# Fitting a minibinder to peptidoglycan-associated lipoprotein

Target, peptidoglycan-associated lipoprotein: MRRIQSIARSPIAIALFMSLAVAGCASKKNLPNNAGDLGLGAGAATPGSSQDFTVNVGDRIFFDLDSSLIRADAQQTLSKQAQWLQRYPQYSITIEGHADERGTREYNLALGQRRAAATRDFLASRGVPTNRMRTISYGNERPVAVCDADTCWSQNRRAVTVLNGAGR

Starting minibinder, 72 residues: PWSMDDLLRILRIQTQIVQMLLNRYGELDPSIKKEILSIFRMNFKELLKLAGDGGEELRKVFESYMKELERQ

In silico complex, binder last:
């Protein structure tokens, strides 16, 4: 009780408590995708910085098994990425494609490349010039989490937009 | 009931908030970094209560995120 009250008074505790309250009180259909959607992160990140991109826009999207199709939730994230990249034209990006551990290295390398390419193509359709974008596939070589369940595999099926240039 | 996808999204949001706090406060004092990460682990324990049978896998994802935050 007293630790919770002490924690609740600091800015650190308020921010973390809000993330817990989202889990306990928020409607599932209104669950945000990024910390910036809660209004907590925008003031801490300098506009146009890599931190701003990560917390206010979202630097990654996720895919279904064996798919390189851009899901509806991913389309929203990539639209925000495209708007951000047009606002800050000094950046180029590398789009890193990833797969989960199942299958051959060769299959996953190809799947990762298709995911990166689909991501690039979507950003291009939203106005990001292709000369600002490069793709690479890491296949299954760079997992986020390793366990024998979709809980881990789903986190590995991703494309990550990495900012290049402009320092920082 | 919360799906595992919902819980993973909440965990990613929590991780973003922690990263933001570490960037703002954590470089000034290692004890502040430790406090922020301790609160993150405490909040994760509350999130874990919602996981049912998937808790061990969710914990592995959390530990991966924690390890990256500690490396910084």
């Amino acid at each position: 009780m007293r630790r919770i009250q002490s924690i609740a008074r600091s800015p650190i505790a308020i921010a973390l408590f809000m993330s817990l309250a989202v889990a306990g009180c928020a409607s599932k259909k209104n669950l945000p995708n990024n910390a910036g959607d809660l209004g907590l992160g925008a003031g801490a990140a300098t506009p146009g910085s890599s931190q701003d991109f990560t917390v206010n826009v979202g630097d990654r999207i996720f895919f279904d098994l064996d798919s390189s199709l851009i899901r509806a939730d991913a389309q929203q994230t990539l639209s925000k990425q495209a708007q951000w990249l047009q606002r800050y034209p000094q950046y180029s990006i590398t789009i890193e494609g990833h797969a989960d551990e199942r299958g051959t290295r060769e299959y996953n390398l190809a799947l990762g490349q298709r995911r990166a390419a689909a991501t690039r193509d979507f950003l291009a359709s939203r106005g990001v010039p292709t000369n600002r974008m490069r793709t690479i596939s890491y296949g299954n070589e760079r997992p986020v989490a390793v366990c024998d369940a979709d809980t881990c595999w789903s986190q590995n099926r991703r494309a990550v937009t990495v900012l290049n240039g402009a320092g920082r | 009931p919360w799906s595992m996808d919902d819980l993973l999204r909440i965990l990613r949001i929590q991780t973003q908030i922690v990263q933001m706090l570490l960037n703002r406060y954590g470089e000034l004092d290692p004890s502040i970094k430790k406090e922020i990460l301790s609160i993150f682990r405490m909040n994760f324990k509350e999130l874990l209560k919602l996981a049912g049978d998937g808790g061990e896998e969710l914990r592995k994802v959390f530990e991966s995120y924690m390890k990256e935050l500690e490396r910084q």

The binder has three helices. Helix 1 lies against the target's Leu31–Asn34 loop and neighbouring surfaces, helix 2 meets the target's helical Leu16 and Leu20, and helix 3 covers the target's Val144–Gln155 region. Every structure and every effect on binding described here comes from computation rather than experiment.

All mutations are in the binder. Each mutant is built from and compared with the incumbent, the best design so far.

## Helix 1 and its neighbours

Problem 1. Binder Ile13 rests against target residues Pro32 through Ala35, while binder Gln14, Arg24 and Leu50 only graze the target. What do I13E, Q14R, R24Y and L50Y do together?

Solution. The mutant comes out far behind in the prediction, with no reliable bound pose. Burying a carboxylate where isoleucine sat is a plausible cause, although any of the four mutations could contribute.

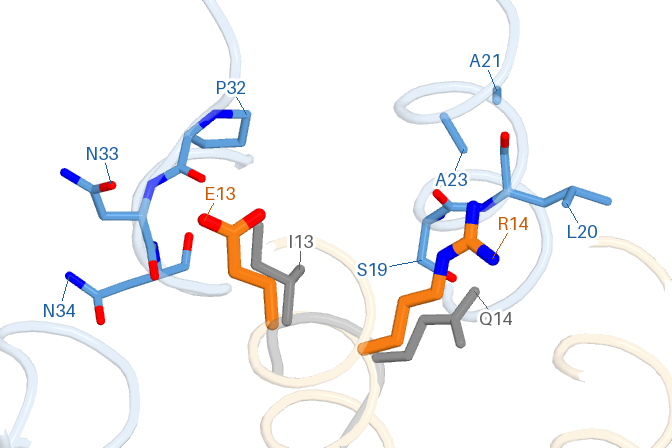
I13E and Q14R, overlaid on the earlier design's pose, near target Ser19, Leu20 and Pro32–Asn34, with old side chains gray, new ones orange and target residues blue. Here and below, any dashes link polar atoms that lie close in one sampled model; the description keeps to bonds found in a majority of the models.

Problem 2. Binder Arg9 hydrogen-bonds to target Asn33 and the Leu31 backbone. Binder Arg12 touches target Phe62 and bonds to Gln155, binder Ile17 meets target Ala15 and Leu16, and binder Ile36 has no lasting contact. How does R9V, R12E, I17A and I36F fare?

Solution. It is a much poorer predicted binder and cannot be placed with confidence. Losing both arginines' hydrogen bonds while shrinking a hydrophobic contact probably strips helix 1 of too much support.

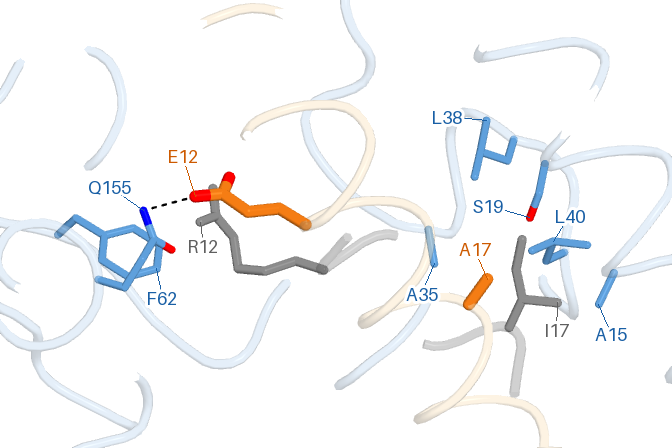
I17A and R12E, with target Ala15, Leu40, Phe62 and Gln155.

Problem 3. Binder Met20 contacts target Leu40 and Ala44. Binder Leu21, Glu46 and Lys60 touch target Ile12, Leu20 and Cys147, respectively. What follows from M20K, L21V, E46L and K60R?

Solution. A large predicted loss follows, without a dependable pose. Lysine at position 20 would bring charge into a nonpolar patch, which makes it a suspect, though it is not tested alone.

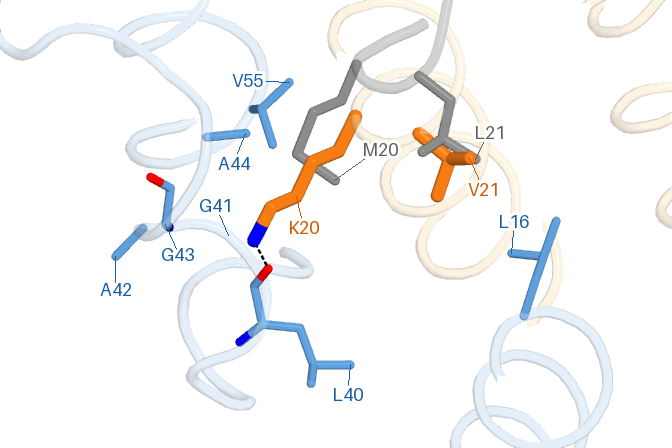
M20K and L21V, with target Leu16, Leu40, Ala44 and Val55.

Problem 4. Binder Met4 and Glu57 both touch target Thr151, with Glu57 also reaching target Cys147 and Ala149. Binder Arg12 spans target Phe62 and Gln155, and binder Asn43 skims the target helix around Leu16. What is the effect of M4L, R12G, N43L and E57L?

Solution. The mutant underperforms badly in silico, and no convincing complex emerges. Glycine removes the arginine's contacts and may loosen helix 1, but its share of the loss is unknown.

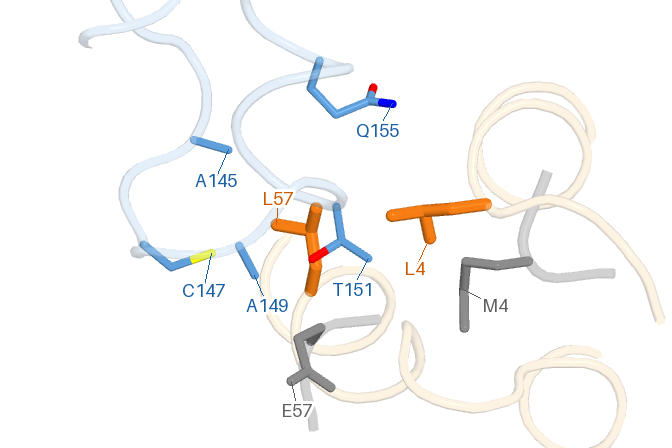
E57L and M4L, with target Cys147, Ala149 and Thr151.

Problem 5. The starting design remains the incumbent, with its Ile13 against target Pro32 through Ala35. What does I13V do alone?

Solution. It is predicted to be beneficial, and this mutant becomes the incumbent. Val13 keeps target Pro32, Asn33 and Asn34 but releases Ala35. Binder Arg9 gains contact with target Pro32, and binder Gln14 with target Leu20. A smaller side chain that is still nonpolar may let the helix settle more closely.

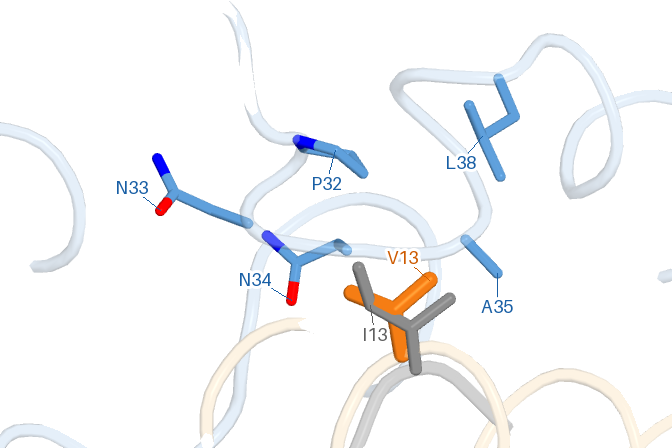
I13V, with target Pro32–Ala35 and Leu38.

Problem 6. Binder Gln16 touches target Asn34 and Val55, and hydrogen-bonds to Asn34 and the backbones of target Ala35 and Thr54. How does Q16M compare?

Solution. It falls far behind in the prediction. Met16 lies against target Asn34, Ala35 and Val55, but the hydrogen bonds vanish, and binder Ile39 loses target Phe17. Since the two side chains are similar in size, the amide's polar bonding is probably what matters.

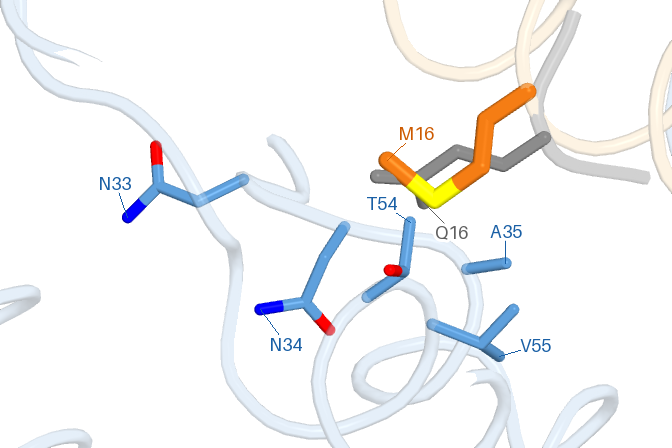
Q16M, with target Asn34, Ala35, Thr54 and Val55.

## Helix 3 and the target's Val144–Gln155 region

Problem 7. Binder Pro1 bonds through its backbone to target Lys28, and binder Lys60 leans on target Cys147. Binder Thr15 has no stable contact, and binder Arg24 brushes target Gly43 and Ala44. What do P1S, T15R, R24Q and K60P do?

Solution. They bring a predicted gain, and all four are carried forward. Ser1 and Pro60 retain their predecessors' contacts, Gln24 brushes target Ala44, and Arg15 sits near the like-charged target Arg60. The pose shifts: the backbone of binder Glu57 now bonds to target Thr151, and binder Ser64 to the target's Val146 backbone. Binder Leu8, Gln14 and Gln16 lose some packing. Better seating of helix 3 may explain the gain, but no single mutation can be credited.

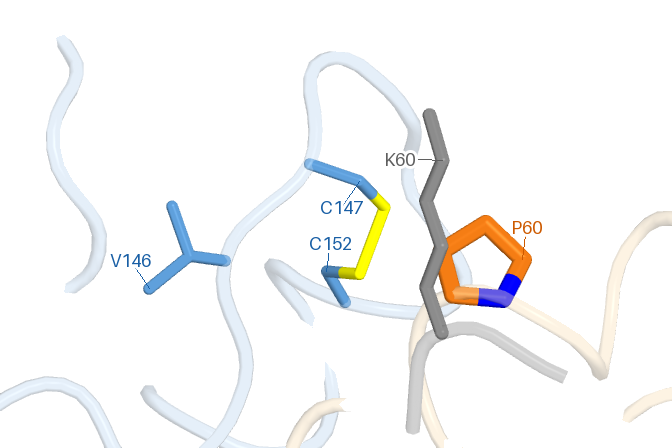
K60P, with target Val146, Cys147 and Cys152.

Problem 8. Binder Glu57 hydrogen-bonds to target Thr151 through its own backbone. What happens with E57F?

Solution. The mutant is a poorer predicted binder. The backbone bond survives and binder Leu8 regains target Thr151, while binder Met20 loses target Ala44. The ring finds no packing partner on the target, so it may simply expose hydrophobic surface.

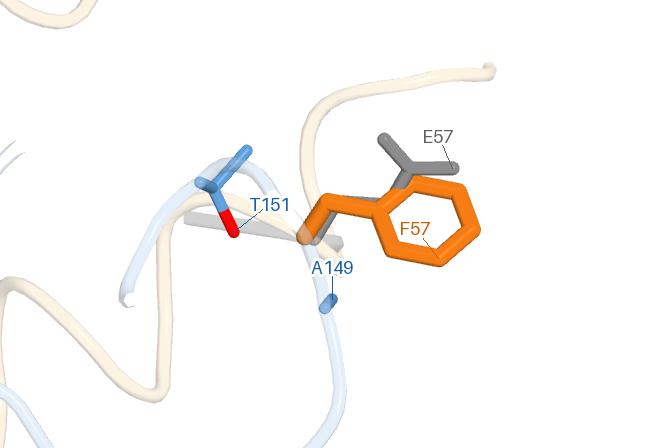
E57F, with target Ala149 and Thr151.

Problem 9. Binder Val61 sits among target Ala145, Thr151 and Cys152, whereas binder Ser31 makes no consistent contact. How do S31D and V61Y fare?

Solution. The pair is predicted to be strongly deleterious, leaving no trustworthy pose. Tyrosine is probably too large for the space valine fills, although a contribution from S31D cannot be excluded.

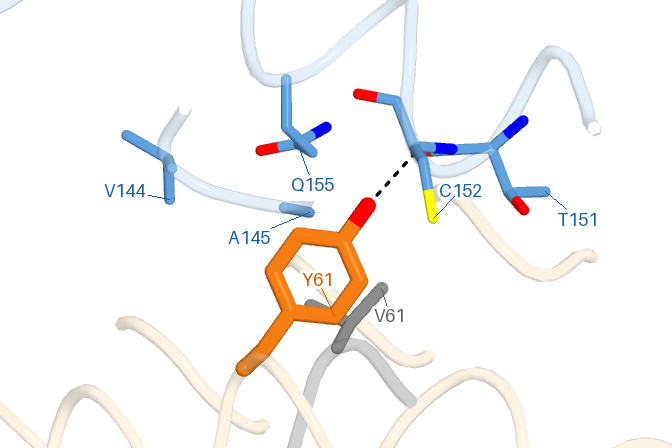
V61Y, with target Ala145, Thr151, Cys152 and Gln155.

Problem 10. Binder Tyr65 lies against target Val144 and hydrogen-bonds to target Gln155. What does Y65R do?

Solution. This single mutation causes a large predicted loss, and the binder's placement becomes uncertain. Arginine can donate hydrogen bonds, but its flexible, charged chain seems a poor substitute for a rigid ring that both packs and positions a hydroxyl.

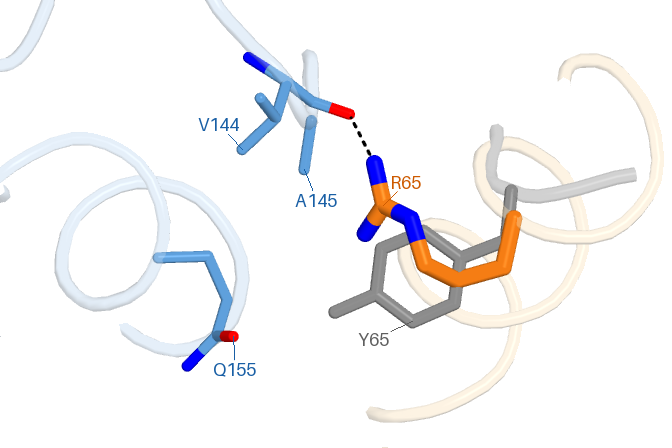
Y65R, with target Val144, Ala145 and Gln155.

## The target's N-terminal region and the flanks of helix 1

Problem 11. Binder Asn43 now rests on target Leu16 and Leu20, and binder Gln14 grazes the latter. Binder Arg12 still engages target Phe62 and Gln155, while binder Ser31 has no steady partner. What comes of R12V, Q14R, S31F and N43Q?

Solution. The mutant comes out well behind in the prediction, with no credible pose. Valine cannot reproduce the arginine's reach or hydrogen bond, and glutamine might crowd the target helix, but these effects cannot be separated.

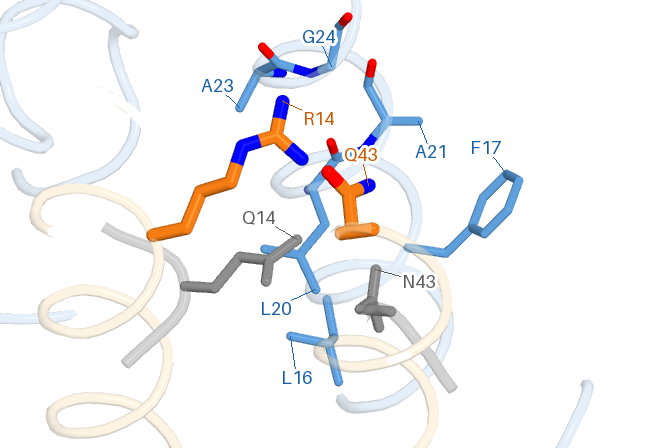
N43Q and Q14R, with target Leu16, Phe17 and Leu20.

Problem 12. Binder Arg15 lies near target Arg60, and binder Met42 has no persistent contact. What is the effect of R15K with M42I?

Solution. The mutant underperforms in silico. Lys15 makes no stable contact, and Ile42 only brushes target Met18. Binder Ser64 and Tyr65 lose their hydrogen bonds to target Val146 and Gln155, which may outweigh any relief of charge repulsion. The contacts do not reveal how the mutations disturb helix 3.

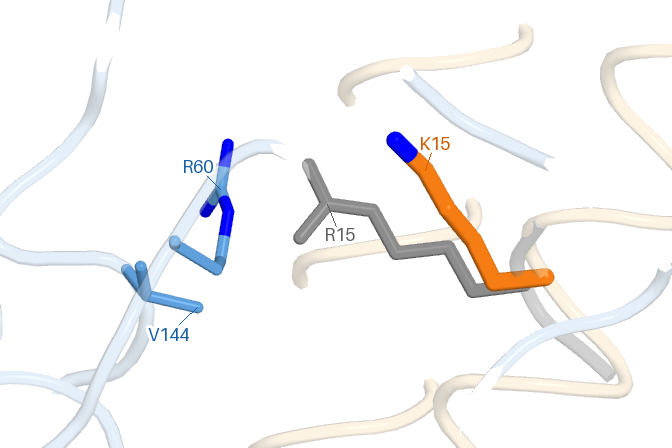
R15K, with target Arg60 and Val144.

Problem 13. Binder Trp2 lies against target Lys28 and Leu31, and binder Asn43 against target Leu16 and Leu20. How do W2Y and N43S fare?

Solution. This mutant is a better predicted binder and takes over as incumbent. Tyr2 keeps both of tryptophan's partners, while Ser43 retains only a light touch on target Leu16. Smaller side chains may fit more easily, but the contacts offer no clear explanation, and neither mutation is isolated.

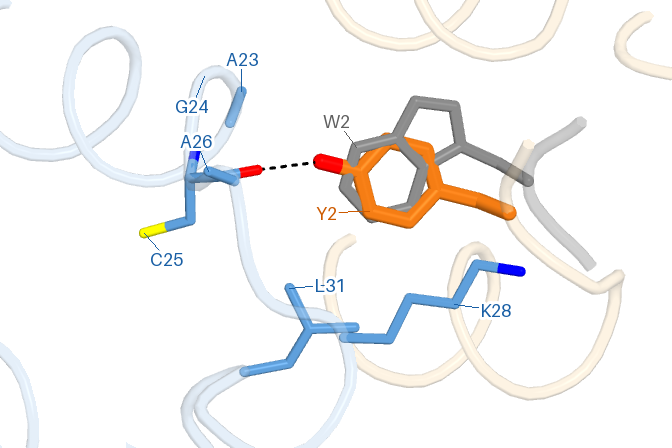
W2Y, with target Ala23, Lys28 and Leu31.

## Around target Gln51, Val146 and Gln155

Problem 14. Binder Asn23, in helix 1, hydrogen-bonds to target Gln51. What does N23G do?

Solution. It is predicted to be deleterious. Gly23 has no lasting target contact, although binder Ile10 picks up target Ala23. The missing hydrogen bond and glycine's low helix propensity are both likely costs.

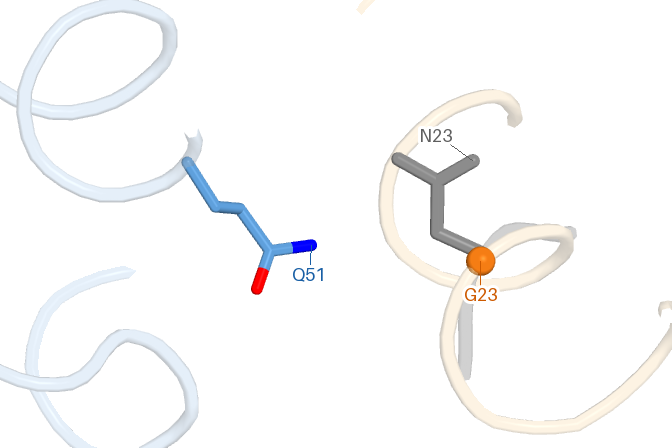
N23G, with target Gln51.

Problem 15. Binder Ser64 touches target Ala145 and hydrogen-bonds to the backbone of target Val146. How does S64E compare?

Solution. The result is a much poorer predicted binder. Glu64 still touches Ala145, but the backbone bond is gone. A short hydroxyl appears to suit this close approach, whereas glutamate is longer and, when charged, cannot donate a side-chain hydrogen bond.

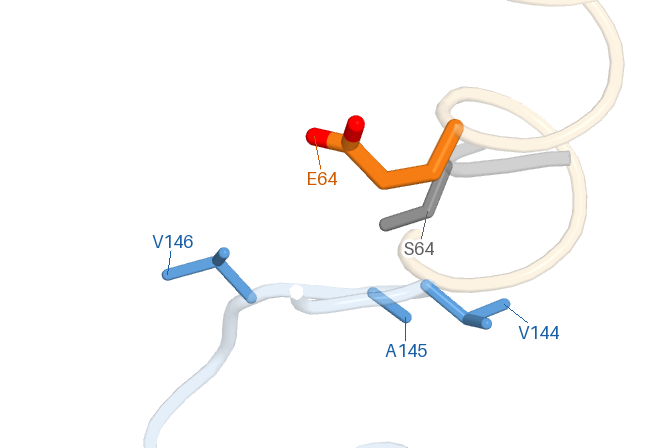
S64E, with target Val144, Ala145 and Val146.

Problem 16. Binder Leu8 and Arg12 both contact target Gln155, with Arg12 also on target Phe62. Binder Gln19 and Ser43 lightly touch target Gln51 and Leu16, respectively. What do L8A, R12L, Q19H and S43Y do together?

Solution. They produce a large predicted loss and no reliable complex. Reduced contact around Gln155 and a bulky ring at binder position 43 are plausible causes, though neither is established.

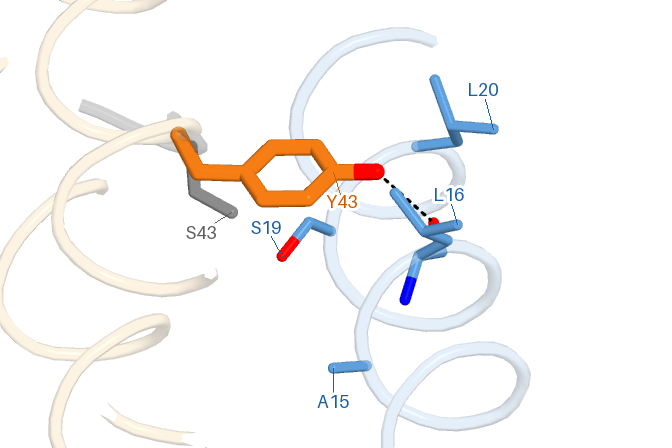
S43Y, with target Ala15, Leu16, Ser19 and Leu20.

## The whole interface

The best design is the mutant from Problem 13, which far outperforms the starting design in silico and has a confidently predicted interface. It carries P1S, W2Y, I13V, T15R, R24Q, N43S and K60P.

Final sequence: SYSMDDLLRILRVQRQIVQMLLNQYGELDPSIKKEILSIFRMSFKELLKLAGDGGEELRPVFESYMKELERQ

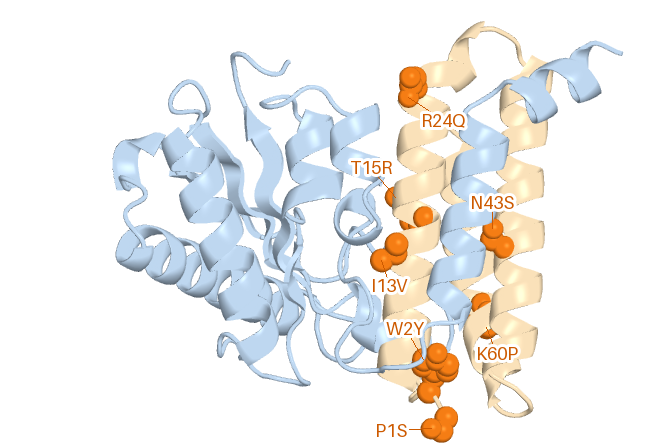
The final complex, with the target pale blue, the binder pale orange and side chains that differ from the start as orange spheres.

On helix 1, the predictions favor a compact nonpolar valine at binder position 13 against the target's Pro32–Asn34 loop. They also favor hydrogen-bonding amides: binder Gln16 for target Asn34 and nearby backbone, and binder Asn23 for target Gln51. Binder Arg9, Arg12 and the hydrophobic Ile17, Met20 and Leu21 look worth keeping, though the evidence comes only from combined mutations. Every mutant lacking Arg12 falls far behind, but each also carries other mutations.

On helix 3, the predictions favor a small hydroxyl at binder position 64 for the target's Val146 backbone, and tyrosine at 65 for target Val144 and Gln155. A small hydrophobic residue probably suits binder position 61. Elsewhere in the binder, Tyr2 and Ser43 are favored as a pair, and Ser1, Arg15, Gln24 and Pro60 as a group.

The predictions argue against trading hydrogen-bonding amides for methionine or glycine, putting long charged side chains at binder positions 64 or 65, and adding aromatic bulk at 57 or, probably, 61. In these models, the target favors modestly sized packing residues held in register by well-placed hydrogen bonds.